# A nanobody against a helix-turn-helix regulator

We started with a nanobody whose three binding loops lay across a helix-turn-helix transcriptional regulator from Enterobacteriaceae.

Here is the target: MRPVHFSRYQLETAMSDTLMPITDVCAATGYKKPTIYEWMRDGKFPRPVKIGRSVRWPSSEVDAWIKDKITSCPRSGQQ

And here is the starting nanobody: EVQLVESGGGVVQPGGSLRLSCVASRITVEDSVMAWYRQTPGNQRDWLATIYDDGGLRYADSVKGRFTVSRDNAKNTVYLQMNSLRPEDTALYYCRDILFDYWGQGTLVTVSS

Predicted starting complex, target first:
């Protein structure tokens, strides 16, 4: 028997998804704006949504991108 | 529908200058990241320059010092000032909205003596 459970991460993501401006994207990823935009130019970063004049990135997509890079990208001399 | 319309292309001699314009509709260039590209026959489009939402600028090494990007927010227009033109600058020049991946139709620049 296995009880149904939600991980703390799943609850936090579901309850805390936000629309991030580019400054928050830079803070979350640790990269500067030109790098983020260059990755978007090259199709290597999530595209934003437009809400009126505002350009925003869903935090869940940015977080998923970070997680994917940490876990799936090859590292030289590693797994 | 978003439209980007380039203009200002033409024929100039080496060493000459041209200013290209990209007029945008249904997007606000001030709120986006705008770039210029060029393409020669049989090749991929090459990135030349970017103007960011905060007004910051980046240039490809091949055009740095000769090309300048600017924008006029009141006219919703991005410009590419091209100086000291060379025959290898001959290409179709495109405007692009980086954030939402819209492209213009291109304007032809020919540098020939």
């Amino acid at each position: 028997m296995r009880p149904v459970h939600f991980s703390r991460y799943q609850l936090e993501t579901a309850m805390s998804d936000t629309l991030m401006p580019i400054t928050d994207v830079c803070a979350a990823t640790g990269y500067k704006k030109p790098t983020i935009y260059e990755w978007m130019r090259d199709g290597k970063f999530p595209r934003p949504v437009k809400i009126g004049r505002s350009v925003r990135w869903p935090s869940s997509e940015v977080d998923a991108w970070i997680k994917d890079k940490i876990t799936s990208c090859p590292r030289s001399g590693q797994q | 529908e978003v439209q980007l319309v380039e203009s200002g292309g033409g024929v100039v001699q080496p060493g000459g200058s041209l200013r290209l314009s990209c007029v945008a509709s249904r997007i606000t260039v001030e709120d986006s990241v705008m770039a210029w590209y060029r393409q020669t026959p049989g090749n991929q489009r090459d990135w030349l320059a970017t103007i960011y939402d905060d007004g910051g600028l980046r240039y490809a090494d091949s055009v740095k010092g000769r090309f300048t990007v600017s924008r006029d927010n009141a006219k919703n227009t991005v410009y590419l000032q091209m100086n000291s033109l060379r025959p290898e600058d001959t290409a179709l020049y495109y405007c692009r909205d980086i954030l939402f991946d819209y492209w213009g139709q291109g304007t032809l620049v020919t540098v020939s003596s």

I number each chain sequentially, without an antibody numbering scheme. In CDR1, Glu30 and Asp31 formed salt bridges with target Arg53. In CDR2, Asp53 and Asp54 did the same with target Lys33, while the binder's Val33 and Tyr52 leaned on target Tyr37. CDR3 laid Ile98, Leu99 and Phe100 across a surface running from the target's helical Tyr37 and Met40 to its strand residues Val49, Lys50 and Val55. On either side, binder Arg96 reached target Arg41, and binder Asp101 met target Arg47.

Each design was made from the best one so far, which I call the parent, and compared with it. All the structures and outcomes came from computation, and none from experiment.

## The CDR2 and CDR3 faces

When Tyr52Arg/Phe100Val was modeled, the complex was destabilized. Binder Arg52 kept the contact with target Tyr37 and added Pro34. Phe100 had covered target Pro48, Val49, Lys50 and Val55, whereas valine reached only Lys50, which also gained a backbone hydrogen bond from binder Arg26. Losing the broad ring was a plausible cost, although the two edits were not separated.

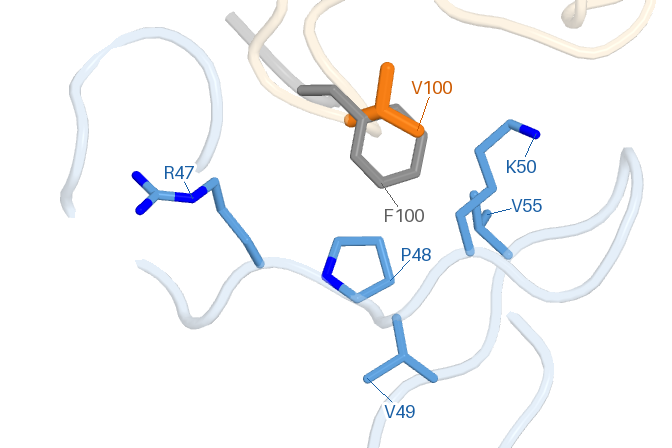
Here is Phe100Val beside target Pro48, Val49, Lys50 and Val55, with the old side chain gray, the new one orange and the target's residues blue. Each close-up shows one of several predicted models, with close polar atoms joined by dashes; the text counts only contacts that most of the models share.

Under Asp53Glu/Arg58Leu, predicted binding was far better, and this design became the parent. Glutamate did what aspartate had done, forming a salt bridge with target Lys33 and lying against target Tyr37 with a hydrogen bond. Binder Arg58 had had no steady partner, while leucine settled against target Glu38. The longer acid may have reached its partners more comfortably, or the leucine may have helped by adding contact and removing a positive charge near a basic surface.

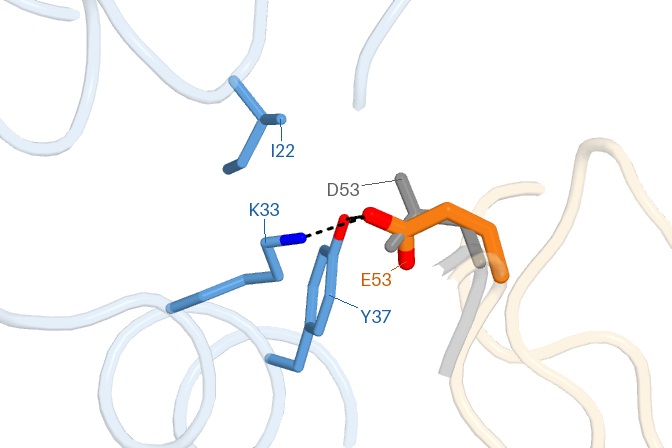
Asp53Glu is shown with target Ile22, Lys33 and Tyr37.

## CDR1 and target Arg53

In silico, the Thr28Tyr design's affinity improved over the parent's, and the edit was carried forward. Threonine had only grazed target Lys50 and Arg53, but tyrosine rested against Arg53. An aromatic ring offers a good surface to arginine's flat, charged end, which may explain the gain. It came even though binder Asp101 lost a salt bridge it had made with target Arg47 in the parent.

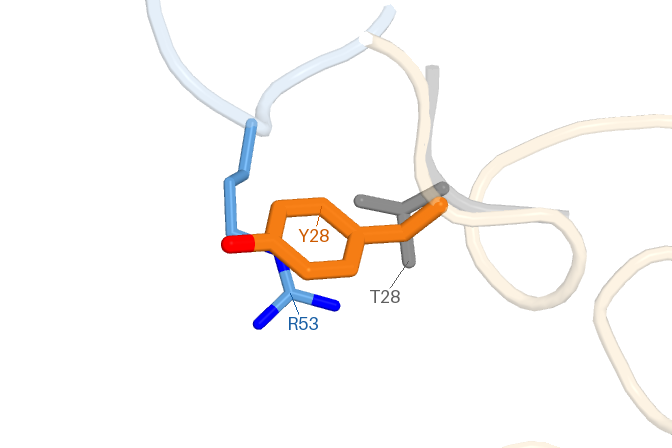
Thr28Tyr appears beside target Arg53.

With Ile27Glu/Asp31Trp applied, contact with the target was expected to weaken greatly, so the parent stayed. Binder position 27 lost its faint touch on target Lys50. Tryptophan lay against target Arg53 where aspartate had made a salt bridge, and binder Tyr28 lost its hold on that arginine. The bulky ring may have cost both a charge pair and an existing aromatic contact.

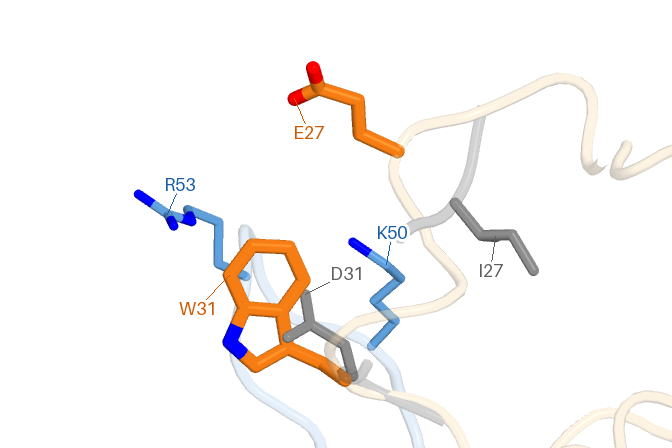
Ile27Glu/Asp31Trp is drawn with target Lys50 and Arg53.

When the binder took on Asp31Ser, its predicted engagement was impaired. Serine hydrogen-bonded to the backbone of target Arg53 in place of the salt bridge. Elsewhere, binder Tyr28 reached target Gly52 and binder Asp101 regained its salt bridge, while binder Trp47 and Tyr52 let go of target Arg41 and Pro34, respectively. This single edit suggested that the charge at position 31 was worth more than a neutral hydrogen bond.

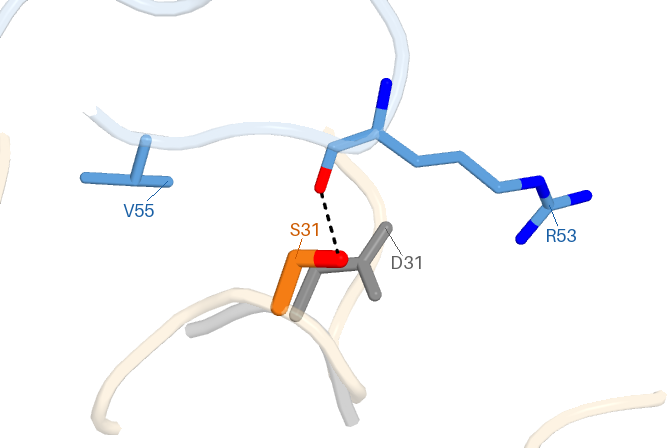
Here we see Asp31Ser with target Arg53 and Val55.

## Around the target's Lys33 to Arg41 helix

Computed binding after Tyr52Phe/Ile98Thr was weaker. Phenylalanine preserved the parent's contacts with target Pro34 and Tyr37. Ile98 had nestled against target Met40 and Arg41, with its backbone hydrogen-bonded to target Arg47, and threonine kept only a glancing contact with Arg47. That pointed to the smaller, more polar residue at position 98 as the likelier cause.

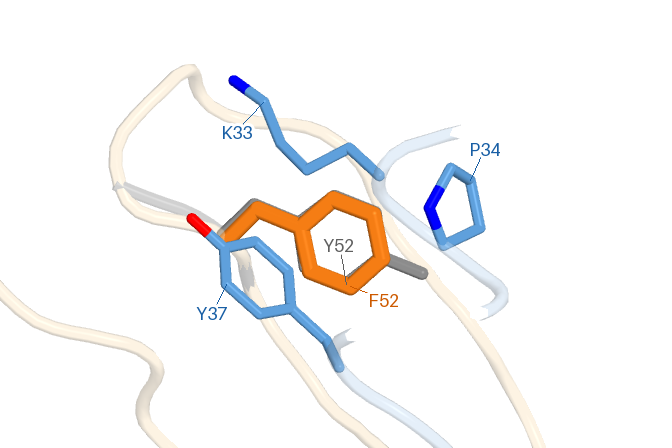
Tyr52Phe is shown with target Lys33, Pro34 and Tyr37.

When Tyr28Trp/Glu53Tyr was modeled, the complex was strongly destabilized. This design could not be placed on the target with confidence, so I have no new contacts to explain the result. Tyrosine could not have replaced the glutamate's salt bridge to target Lys33, but the larger ring at binder position 28 may also have mattered.

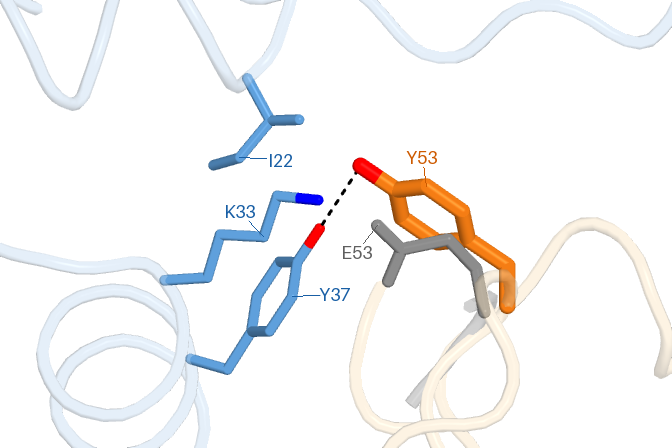
This view places Glu53Tyr with target Ile22, Lys33 and Tyr37.

Under Tyr52Val/Phe100Thr, predicted binding was far worse. Valine held on to target Tyr37 but lost Pro34, and threonine merely brushed target Arg47 and Lys50, leaving the patch that Phe100 had covered. Binder Leu99 also came away from target Tyr37, although binder Asp101 recovered its salt bridge. Shrinking two aromatic residues at once probably left too little surface buried.

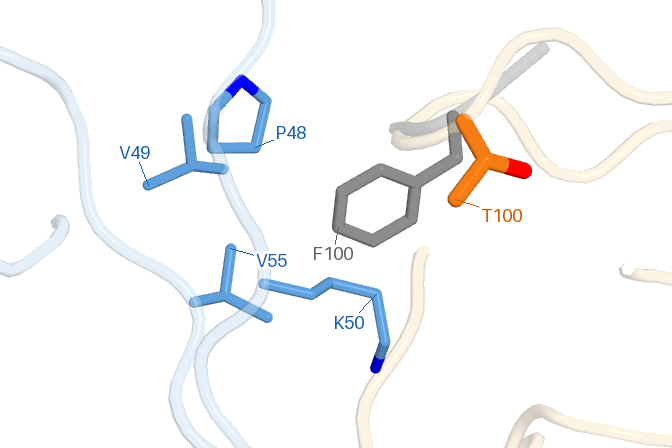
Phe100Thr appears with target Pro48, Val49, Lys50 and Val55.

In silico, the Tyr28Ile/Glu53Asp design's affinity declined relative to the parent's. Isoleucine still lay against target Arg53, and aspartate kept the same interactions with target Lys33 and Tyr37, so the contacts did not explain the decline. The ring, the longer acid or both may simply have fitted better.

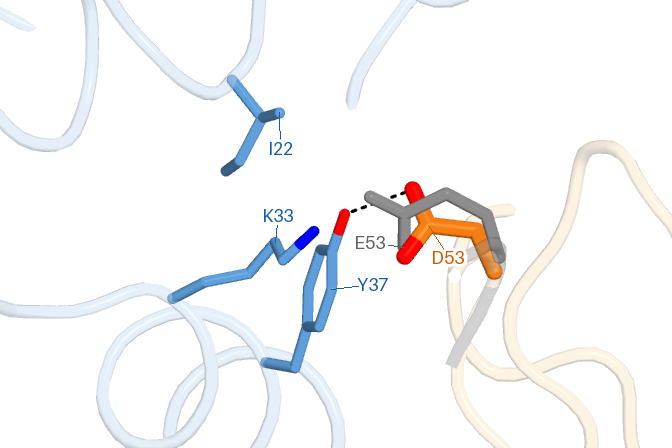
Glu53Asp is drawn beside target Ile22, Lys33 and Tyr37.

With Tyr28Ile/Arg96Ser applied, the hold on the target was expected to weaken sharply. Isoleucine again stayed on target Arg53. Binder Arg96 had hydrogen-bonded to the backbone of target Arg41, whereas serine found no lasting partner, and binder Ile98 shifted from target Met40 to Tyr37. Since the previous design shared Tyr28Ile and suffered less, Arg96 seemed valuable despite sitting near the like charge of target Arg47.

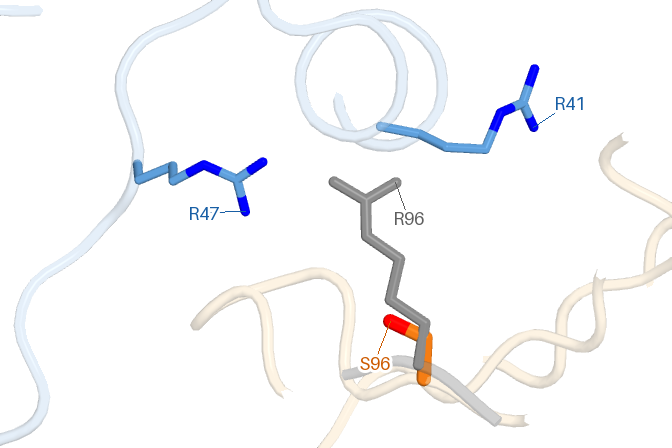
Here is Arg96Ser with target Arg41 and Arg47.

When the binder took on Ile27Val/Asp54Lys, its modeled engagement was impaired. Valine skimmed target Lys50 much as isoleucine had. At binder position 54, the salt bridge with target Lys33 gave way to a marginal contact between two lysines, and binder Tyr52 lost target Pro34. Reversing the charge was the more likely problem.

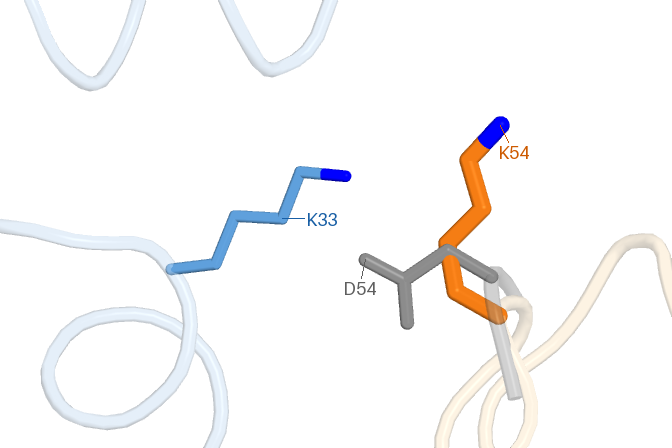
Asp54Lys is shown next to target Lys33.

## CDR3 and the target's loops and strands

Predicted binding after Asp101Thr was much weaker. Aspartate had rested against target Arg47, and threonine formed a hydrogen bond to it, but the backbone hydrogen bond from binder Ile98 to that arginine disappeared. The acid may have helped hold this part of the interface in register. Notice that an edit could gain a bond locally while costing a neighbor its own.

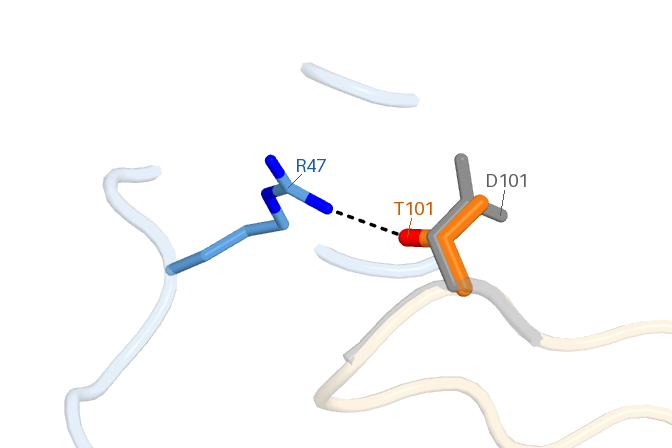
Asp101Thr appears beside target Arg47.

When Glu53Ile/Leu99Val was modeled, the complex was greatly destabilized. No reliable binding arrangement emerged, so we can reason only from the parent. There, Glu53 had paired with target Lys33 and hydrogen-bonded to Tyr37, while Leu99 had fitted among target Tyr37, Met40, Pro48 and Val55. Isoleucine could make neither polar interaction, and valine may have been too short for that site.

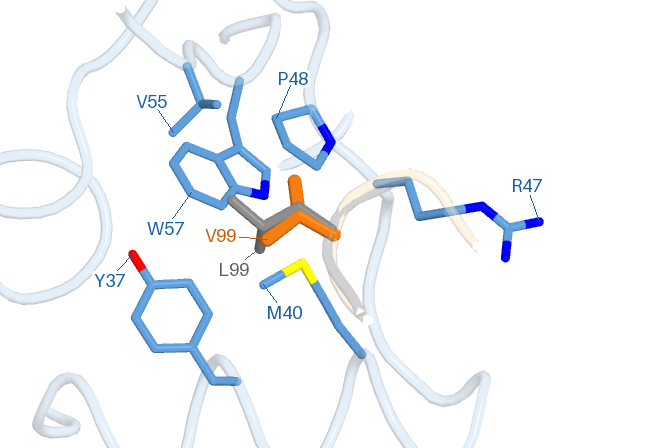
Leu99Val is drawn with target Tyr37, Met40, Pro48, Val55 and Trp57.

Under Phe100Asp/Asp101Ser, computed binding was worse. Binder Asp100 and Asp97 both gained salt bridges with target Lys50, and serine remained against target Arg47. However, the ring's contacts with target Pro48, Val49 and Val55 were gone, as was the backbone hydrogen bond from binder Ile98. The new charge pairs apparently did not repay those losses.

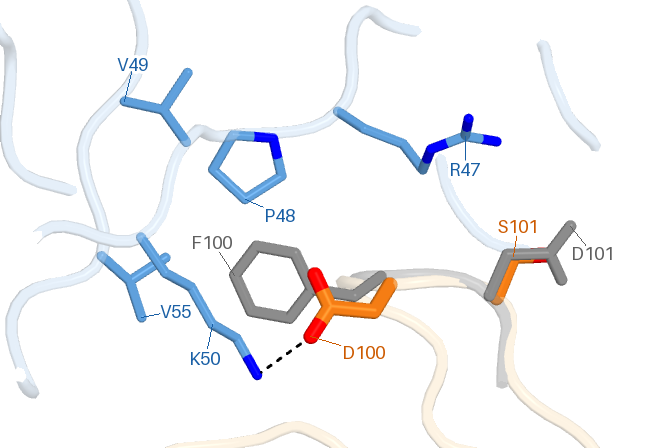
Here we see Phe100Asp/Asp101Ser with target Arg47, Pro48, Val49, Lys50 and Val55.

In silico, the Tyr28Asp design's affinity fell below the parent's. Aspartate formed a salt bridge with target Arg53, where the tyrosine ring had rested. With binder Glu30 and Asp31 already nearby to meet that charge, another acid probably offered less than an aromatic surface did.

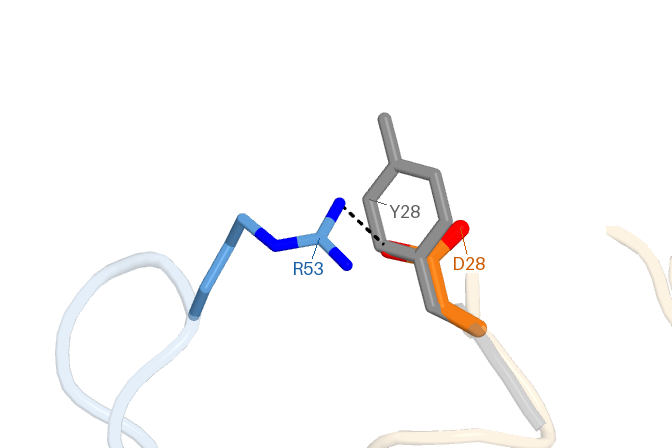
Tyr28Asp is shown with target Arg53.

## The surface around target Tyr37 and Met40

With Tyr52Met/Leu99Tyr applied, contact with the target was expected to strengthen, and this design became the parent. Tyr99 kept leucine's contacts with target Tyr37, Met40, Pro48 and Val55, extended to Trp57 and added a hydrogen bond to Tyr37. Methionine touched target Tyr37 but not Pro34, which binder Leu58 picked up. Binder Asp101 regained its salt bridge, while binder Phe100 lost target Val55. A larger ring with a polar tip seemed to suit this site, though I cannot divide the credit between the edits.

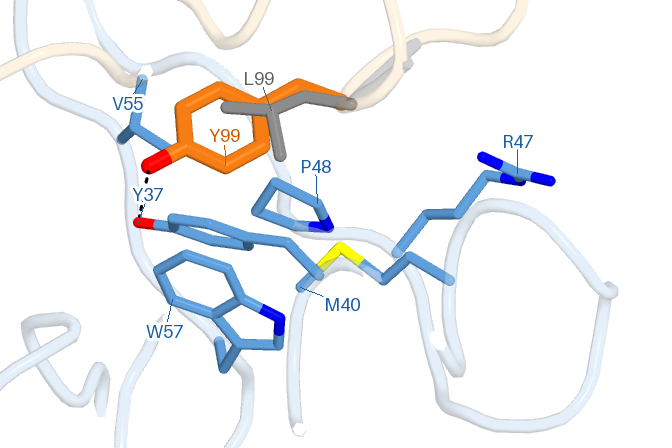
Leu99Tyr appears among target Tyr37, Met40, Pro48, Val55 and Trp57.

When the binder took on Ile98Tyr/Phe100Leu, its predicted engagement was severely impaired. Tyr98 kept the contact with target Arg41 and the backbone bond to Arg47, but lost Met40. Leucine retained target Lys50 while giving up Pro48 and Val49. Binder Met52 gained contacts with target Lys33 and Pro34, apparently too little to offset the nonpolar contacts lost from CDR3.

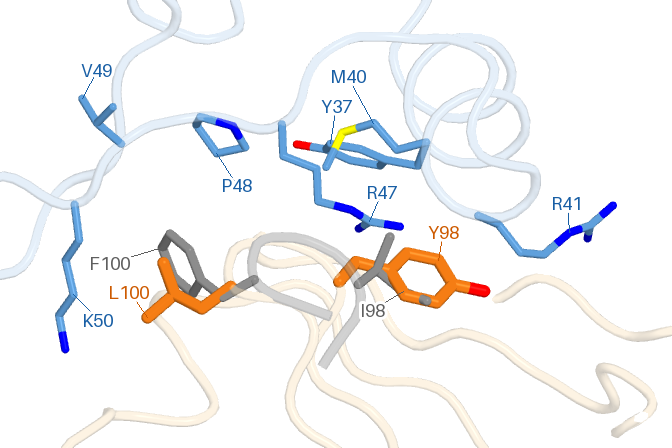
Ile98Tyr/Phe100Leu is drawn with target Met40, Arg41, Arg47, Pro48, Val49 and Lys50.

Modeled binding after Asp31Trp/Ile98Tyr was far weaker. Tryptophan leaned on target Arg53, but the salt bridges from binder positions 30 and 31 both vanished. Tyr98 kept its backbone bond and touched target Tyr37 and Arg41, again missing Met40. The binder's own Tyr37 reached target Arg41, and its Phe100 lost target Pro48. Each edit had now appeared in two much poorer designs, though neither had been tried alone.

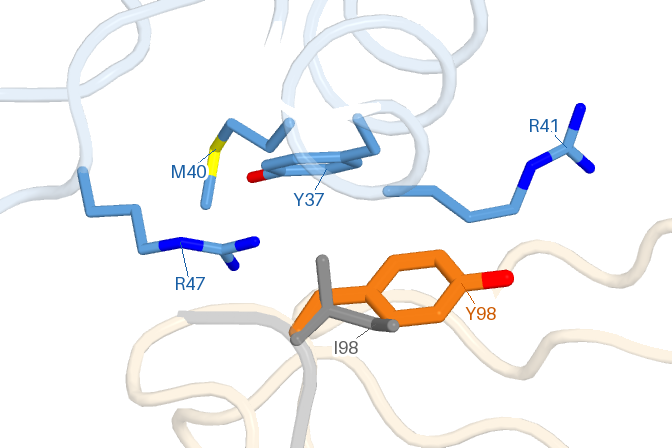
Here is Ile98Tyr with target Tyr37, Met40, Arg41 and Arg47.

## The whole interface

The best design overall carried Thr28Tyr/Tyr52Met/Asp53Glu/Arg58Leu/Leu99Tyr. It was predicted to bind far better than the starting nanobody, and its interface was modeled with confidence.

Here is its sequence: EVQLVESGGGVVQPGGSLRLSCVASRIYVEDSVMAWYRQTPGNQRDWLATIMEDGGLLYADSVKGRFTVSRDNAKNTVYLQMNSLRPEDTALYYCRDIYFDYWGQGTLVTVSS

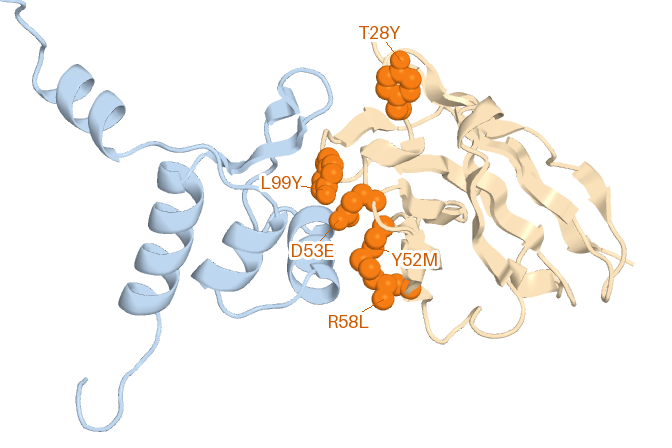
The whole final complex is shown with the target pale blue, the binder pale orange and the side chains that differ from the start as orange spheres.

So what did this target want from a binder? The predictions favored acids facing its basic side chains: binder Glu30 and Asp31 at target Arg53, Glu53 and Asp54 at target Lys33, and Asp101 at target Arg47. Single edits supported Asp31 and Asp101 most directly. At binder position 28, also facing target Arg53, they preferred tyrosine to threonine or another acid.

In CDR3, they favored a run of large, mostly nonpolar side chains: isoleucine at 98 for target Met40, tyrosine at 99 for target Tyr37 and Trp57, and phenylalanine at 100 for target Pro48 through Lys50. Binder Arg96 accompanied these with its hydrogen bond to the target's backbone. In CDR2, Met52 and Leu58 supplied nonpolar contact with the helix, although they, like Glu53 and Tyr99, arrived in paired edits.

The predictions argued against removing or reversing the paired acids, shrinking binder positions 96 and 98 through 100, or putting bulky rings at 31 and 98. Above all, they favored designs that added contact while preserving the salt bridges, the Ile98 backbone bond and the broad nonpolar cover of CDR3.